# Nanobody substitutions against Replication factor A protein 3

The target is Replication factor A protein 3 from Pucciniomycotina, possibly a single domain of it: MERPTPRVNSARLQDHIGKTVRLIGKVISLEGESALLETSDSGQVTVKLSRTSNFADVYVEVIGRVSEDLSITELASINMGDKIDMDLVEKTVELTHRHPDIFPSSE

The starting binder is a 117-residue nanobody: EVQLVESGGGLVQTGGSLRLSCTASGSISGFLRMGWYRQVPGTQYELVAGIRRGGRTDYEDSVKGRFTISRDNAKNTLYLQMNSLKPEDTGMYYCAGLAAGRTPESWGQGTQVTVSS

Predicted starting complex, target first:
């Protein structure tokens, strides 16, 4: 059975160190090769941007590897538009982790 | 708030060229995207050309091959090089940009481009 990359919020990053995750966030700053995202649980996550990064919307989904400092190293990203219901995103994150028999992850 | 000011518009004959500039009051390195829009009064705004932070560009079909968007982060300036101008390119041209952490996009006041036949 193929296991999809888990979607996380900021609180779940500690449980995924060294693993690849997906995270939807609001881009709140860009500095150098890093971006700061606001997460669905109102946390903040630093994303180390790839050289091909193309963040262009207010909301992005990042697929990347979680580092020990809880930053995410970008492997891929998807522009998600300028309006996202982050409360719905948070509910979706918690549902998939609460029901692993229905929503399996690659962990 | 970063303010955007356009310049370089004017009257030009069909087949001519213009270069529009958009100077920002602050750094544009934190903009997720910037672009040029145009409007004939009484119509909707049309995206003419866009550029993303990573340099990827996108163009409206009718201007491809004739217009080139570029940005100079050191000068905090966005450019639109317009070649082979046609009367249908006539309109008010606006610079707009989306800075990280801000909505809606910042817009300039516009610069008029008039292409005579």
């Amino acid at each position: 059975m193929e296991r999809p990359t888990p979607r996380v919020n900021s609180a779940r990053l500690q449980d995924h160190i060294g693993k690849t995750v997906r995270l939807i966030g609001k881009v709140i700053s860009l500095e150098g090769e890093s971006a700061l995202l606001e997460t669905s649980d109102s946390g903040q996550v630093t994303v180390k941007l790839s050289r091909t990064s193309n963040f262009a919307d207010v909301y992005v989904e990042v697929i990347g590897r979680v580092s020990e400092d809880l930053s995410i190293t970008e492997l891929a990203s998807i522009n998600m538009g300028d309006k996202i219901d982050m409360d719905l995103v948070e509910k979706t994150v918690e549902l998939t982790h609460r029901h692993p028999d229905i929503f399996p992850s690659s962990e | 708030e970063v303010q955007l000011v356009e310049s370089g518009g004017g009257l030009v004959q069909t087949g001519g060229s213009l270069r529009l500039s958009c100077t920002a009051s602050g750094s544009i390195s934190g903009f997720l995207r910037m672009g040029w829009y145009r409007q004939v009064p009484g119509t909707q705004y049309e995206l003419v050309a866009g550029i993303r932070r990573g340099g990827r560009t996108d163009y409206e079909d009718s201007v491809k091959g004739r217009f080139t968007i570029s940005r100079d982060n050191a000068k905090n300036t966005l450019y639109l090089q317009m070649n082979s101008l046609k009367p249908e390119d006539t309109g008010m041209y606006y610079c707009a940009g989306l800075a990280a952490g801000r909505t809606p996009e910042s817009w300039g006041q516009g610069t008029q481009v008039t292409v005579s036949s």

The target site combines strand residues K26 to L30 and N79 with loop residues G32, E33, L49 to V58 and D82. Numbering runs sequentially along each chain, with no antibody scheme. All structures and outcomes here come from a prediction model, not from laboratory measurement.

Each mutant is built from and compared with the reference, the best design so far. The first reference is the starting nanobody, which the model cannot place reliably on the target.

## G30→A, L32→V and L98→F

With G30→A and L32→V in CDR1 and L98→F in CDR3, predicted affinity decreases. Neither design docks convincingly, so contacts cannot explain the difference. The starting sequence remains the reference.

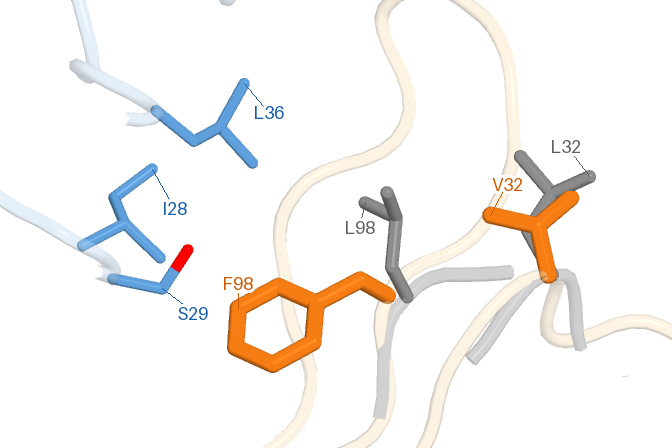
L32→V and L98→F near target I28, S29 and L36, with the old binder laid onto the new pose (old side chains gray, new orange, target blue). Dashes in these pictures mark polar contacts in a single prediction; only those that persist from model to model count as bonds in the text.

## R53→F

The CDR2 substitution R53→F increases predicted affinity greatly. A defined pose emerges, with binder F53 resting against target L30. An aromatic ring plausibly suits this nonpolar side chain better than a charged arginine does. This mutant becomes the reference.

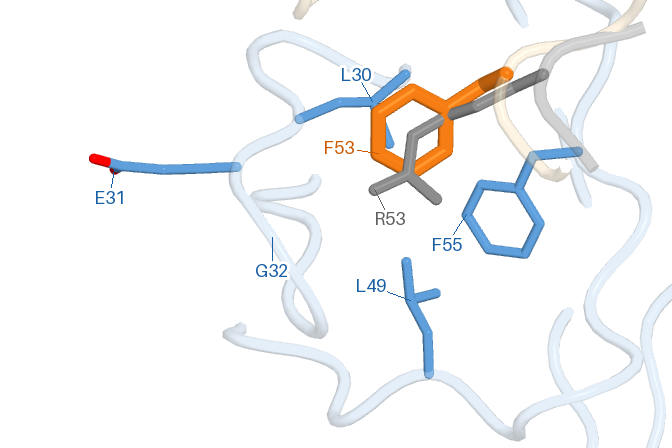
R53→F with target L30, G32 and F55.

## L32→M, R52→A and G101→R

Predicted affinity decreases sharply with L32→M, R52→A and G101→R, and the pose becomes uncertain. In the reference, binder L32 nestles among target V27, L30, F55, A56 and D57. Binder R52 hydrogen-bonds to the backbone of target N54, while binder G101 pairs backbone to backbone with target V27. All three CDRs change, so the cause cannot be singled out.

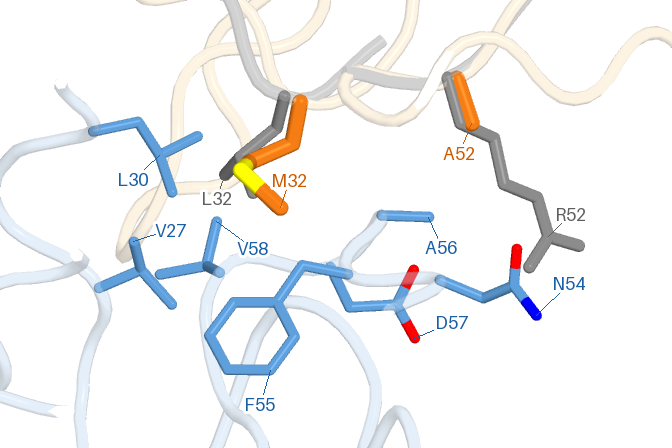
L32→M and R52→A, overlaid on the reference pose, with target V27, L30, N54 and A56.

## R33→V, F53→P and L98→P

Combining R33→V, F53→P and L98→P brings a large decrease in predicted affinity. No dependable pose remains. The reference's R33, in CDR1, forms salt bridges with target D57 and D82 and a hydrogen bond to the target's A56 backbone; valine's side chain can do neither. The ring against target L30 also goes, and the prolines may distort CDR2 and CDR3.

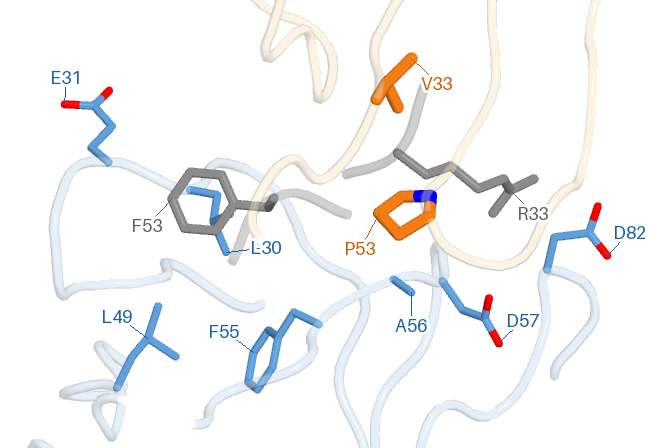
R33→V and F53→P with target L30, A56, D57 and D82.

## G30→A, F31→Y and R52→A

For G30→A, F31→Y and R52→A, predicted affinity decreases steeply, and docking is unreliable. Binder G30 and F31 only graze target L30, whereas binder R52 bonds to target N54 and leans on target A56. Truncating that arginine is a reasonable suspect, though it is not tested alone.

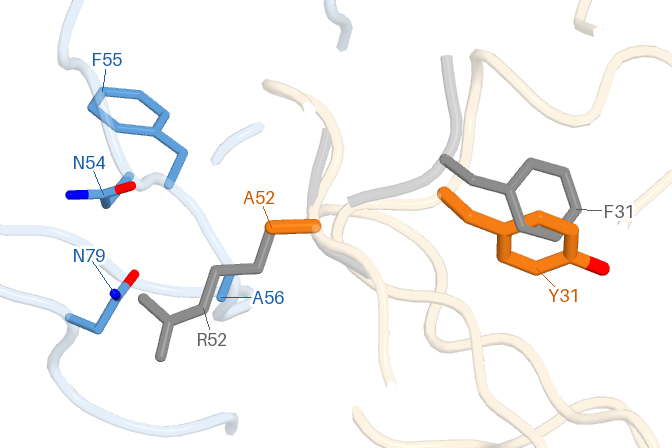
R52→A and F31→Y, overlaid on the reference pose, with target N54, F55 and A56.

## G30→A, L32→I and A100→K

The mutant carrying G30→A, L32→I and A100→K shows a large decrease in predicted affinity and no settled pose. Binder A100, in CDR3, lies against target S29 and L30, where a long, charged lysine may not fit. Isoleucine branches nearer the backbone than leucine and could also disturb the packing of binder position 32.

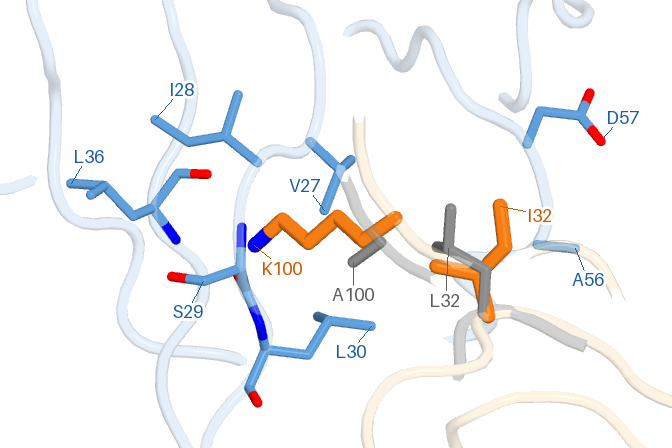
L32→I and A100→K, overlaid on the reference pose, with target V27, S29 and L30.

## R56→Y, R102→E and T103→N

With R56→Y in CDR2 and R102→E and T103→N in CDR3, predicted affinity increases. Binder Y56 keeps the arginine's contact with target N54 and adds packing and a backbone hydrogen bond at target T52. Binder N103 bonds to the target's D82 backbone and, along with binder L98, settles against target V58, which binder E102 only brushes.

The gain may be shared between the loops. All three substitutions pass into the new reference.

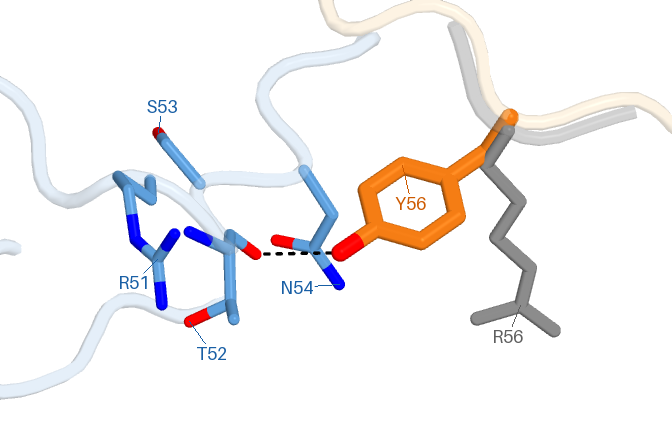
R56→Y with target T52, S53 and N54.

## G54→R, Y56→N and D58→K

Predicted affinity decreases when CDR2 receives G54→R, Y56→N and D58→K. Binder R54 reaches much further than glycine, bonding to the backbone of target G32 and S50 and lying against target L49 and S53. However, binder N56 loses the tyrosine's contacts, binder K58 makes no lasting ones, and binder N103 releases target D82. New contacts at one position do not guarantee a better design.

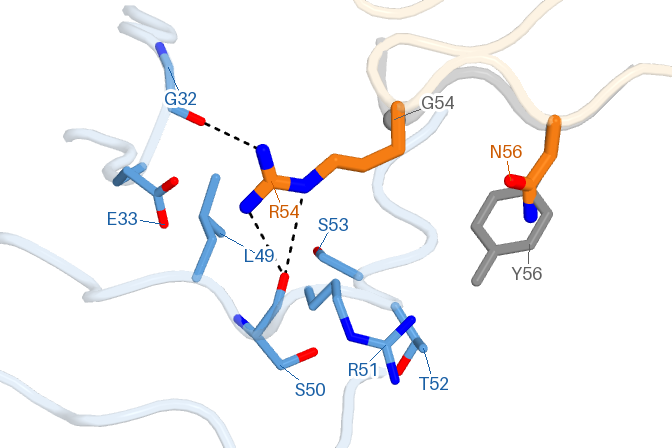
G54→R and Y56→N with target G32, L49, S50 and T52.

## L98→F

On its own, L98→F decreases predicted affinity greatly. The reference's leucine sits against target V58; with phenylalanine, the model finds no trustworthy pose. Both side chains are hydrophobic, so the likely problem is the size or shape of the rigid ring.

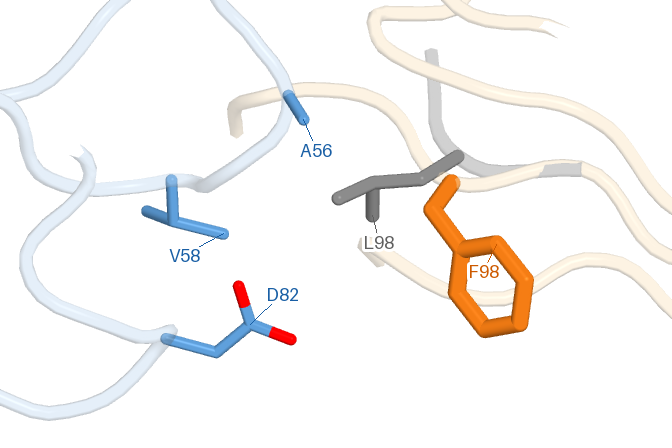
L98→F, overlaid on the reference pose, with target A56, V58 and D82.

## F31→V, L32→Y and Y56→N

Together, F31→V, L32→Y and Y56→N produce a steep decrease in predicted affinity, leaving the pose in doubt. Tyrosine may be too large and polar for binder L32's place among target V27, L30, F55 and A56. The reference's F31 and Y56 change too, so this remains an inference.

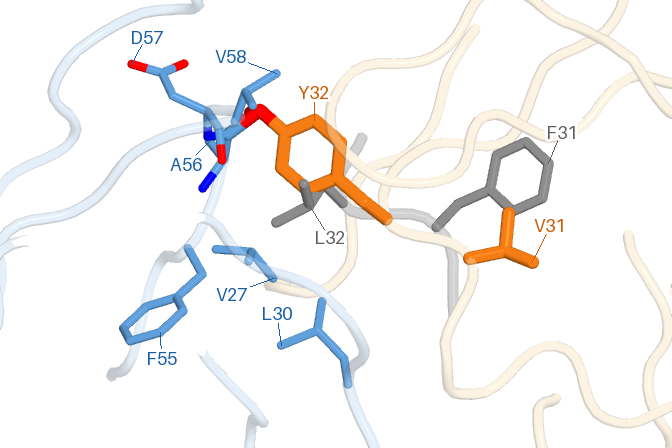
L32→Y and F31→V with target V27, L30, F55 and A56.

## R33→W

Predicted affinity decreases sharply with R33→W alone. The complex no longer has a clear pose. Tryptophan is bulky and neutral, and cannot replace the arginine's salt bridges to target D57 and D82. Either lost charge or crowding could be responsible.

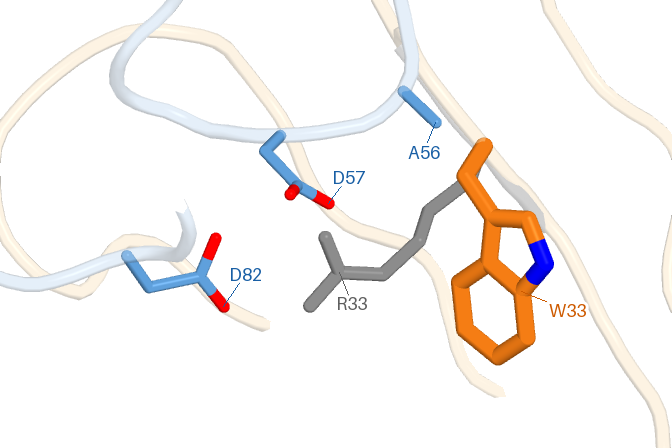
R33→W, overlaid on the reference pose, with target A56, D57 and D82.

## D58→K

The charge reversal D58→K decreases predicted affinity. Neither side chain contacts the target consistently, so any effect is presumably indirect. Binder L98 loses its packing on target V58 while binder L32 gains some on target D57, which offers no clear explanation. This substitution may also contribute to the earlier decrease alongside G54→R and Y56→N.

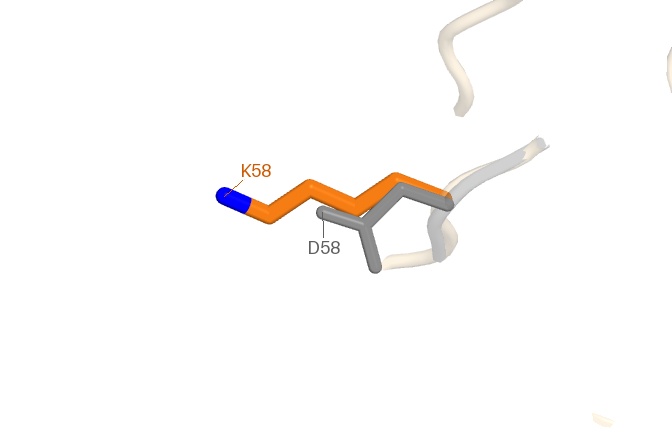
D58→K, with no target residue close enough to draw.

## G30→F, G54→N and Y56→L

A large decrease in predicted affinity follows G30→F, G54→N and Y56→L. The model cannot position this mutant with confidence. The reference's G30 and G54 only skim target L30 and S53, but replacing glycine can restrict a loop's shape. Leucine also lacks the hydroxyl of binder Y56, which bonds to target T52. These effects cannot be separated.

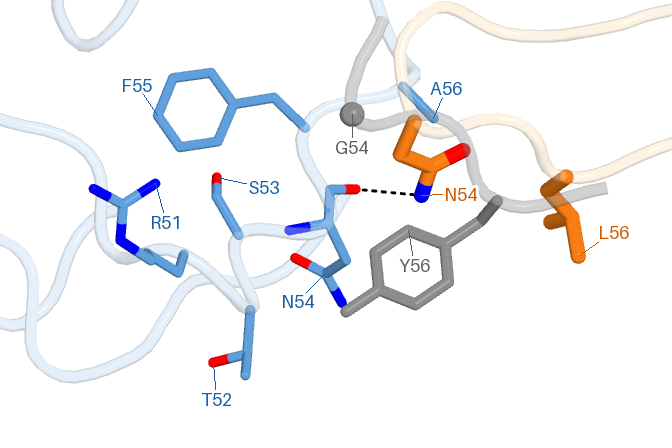
G54→N and Y56→L with target T52, S53 and N54.

## G30→N, G54→R and P104→E

With G30→N, G54→R and P104→E, predicted affinity increases. Binder R54 hydrogen-bonds to the target's S50 backbone, binder N30 still only grazes target L30, and binder E104 makes no stable contact.

CDR3 also changes partners. Its N103 leaves target V58 and D82 to bond with target K26, its G101 backbone bonds to that same lysine, and its L98 gains contact with target D57. Removing proline may permit this shift, but no substitution is isolated. All three enter the new reference.

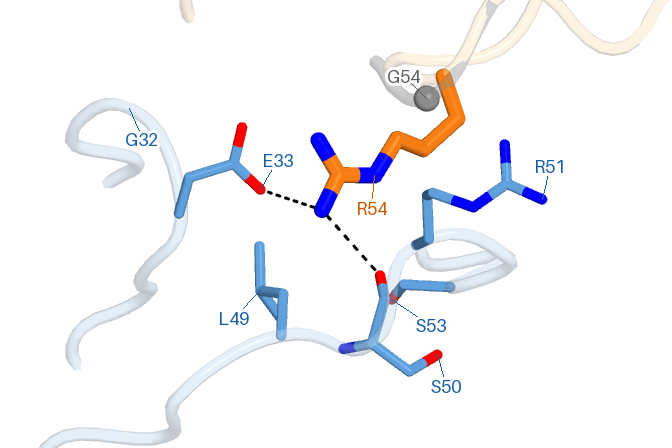
G54→R with target G32, L49, S50 and S53.

## R33→Y, Y56→L and E102→Y

Predicted affinity decreases greatly for R33→Y, Y56→L and E102→Y. Binder Y33 touches target A56 but loses the arginine's hydrogen bond and salt bridges. Binder L56 and Y102 make only glancing contacts, and binder G101 releases target K26. New packing of binder R54 on target E33 and L49 apparently cannot compensate.

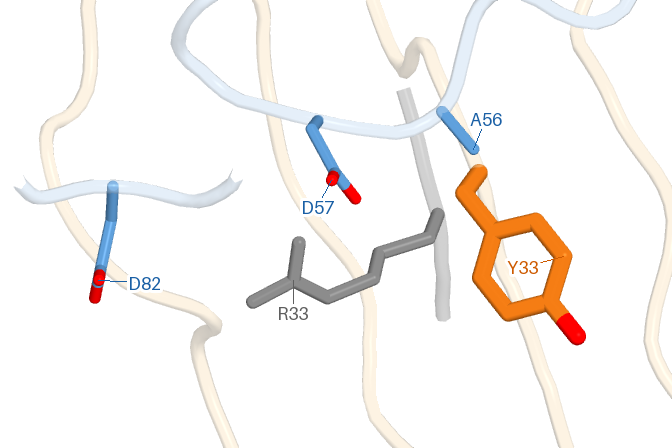
R33→Y with target A56, D57 and D82.

## Y56→E

Y56→E leaves predicted affinity essentially unchanged. The glutamate gives up the hydrogen bond to target T52 and only brushes target N54. The tyrosine's contacts therefore seem dispensable in this background, although the reference keeps Y56.

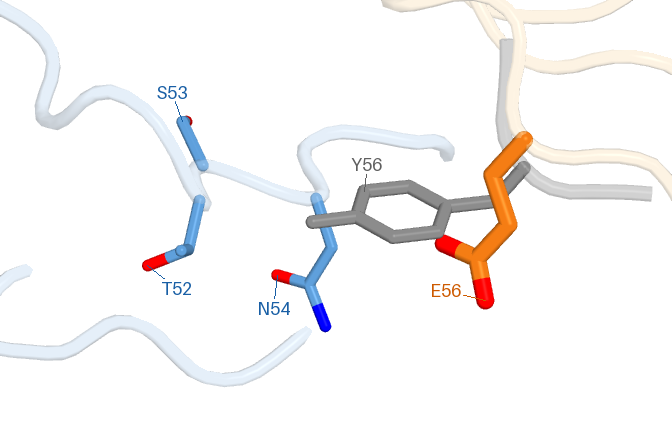
Y56→E with target T52, S53 and N54.

## R33→M

The single substitution R33→M causes a large decrease in predicted affinity. Methionine still lies against target A56, but the backbone hydrogen bond and the salt bridges to target D57 and D82 vanish. Binder Y56 also loses its bond to target T52, and binder A100 its packing on target L30. Since methionine is long and flexible like arginine, the missing charged group is the likeliest cause.

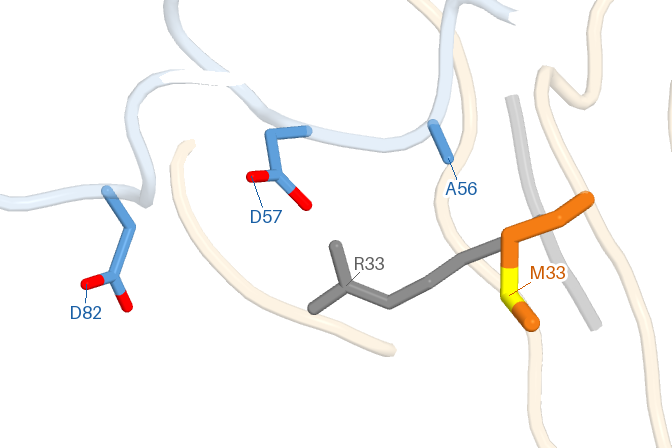
R33→M with target A56, D57 and D82.

## The final design

The best design overall carries G30→N, R53→F, G54→R, R56→Y, R102→E, T103→N and P104→E. Its predicted affinity is far higher than the starting nanobody's, and its interface is modelled with confidence.

Final sequence: EVQLVESGGGLVQTGGSLRLSCTASGSISNFLRMGWYRQVPGTQYELVAGIRFRGYTDYEDSVKGRFTISRDNAKNTLYLQMNSLKPEDTGMYYCAGLAAGENEESWGQGTQVTVSS

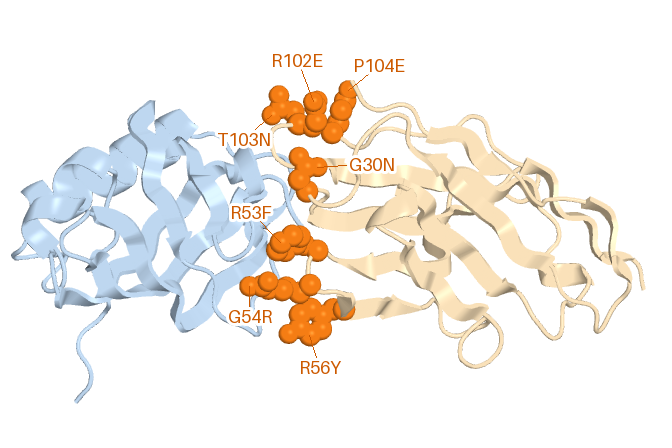
The final complex, with the target pale blue, the binder pale orange and side chains that differ from the start as orange spheres.

## What this target wants from a binder

The predictions favor arginine at binder position 33, facing target D57 and D82; every neutral replacement tried comes with a large decrease in predicted affinity. They also favor nonpolar packing around target L30 and its neighbors, supplied by binder F53, L32 and A100, and leucine at binder position 98 against target V58. Single substitutions support R33, F53 and L98, while L32 and A100 change only in combination.

Hydrogen bonds complete the modelled interface: binder R52 to target N54, binder R54 to target S50, binder G101 to target K26 and V27, and binder N103 to target K26. Their individual worth is untested. Binder position 56 accepts either tyrosine or glutamate.

On the binder, the predictions argue against removing the charge at 33, placing phenylalanine at 98 or putting lysine at 58, and more tentatively against replacing L32 or shortening R52.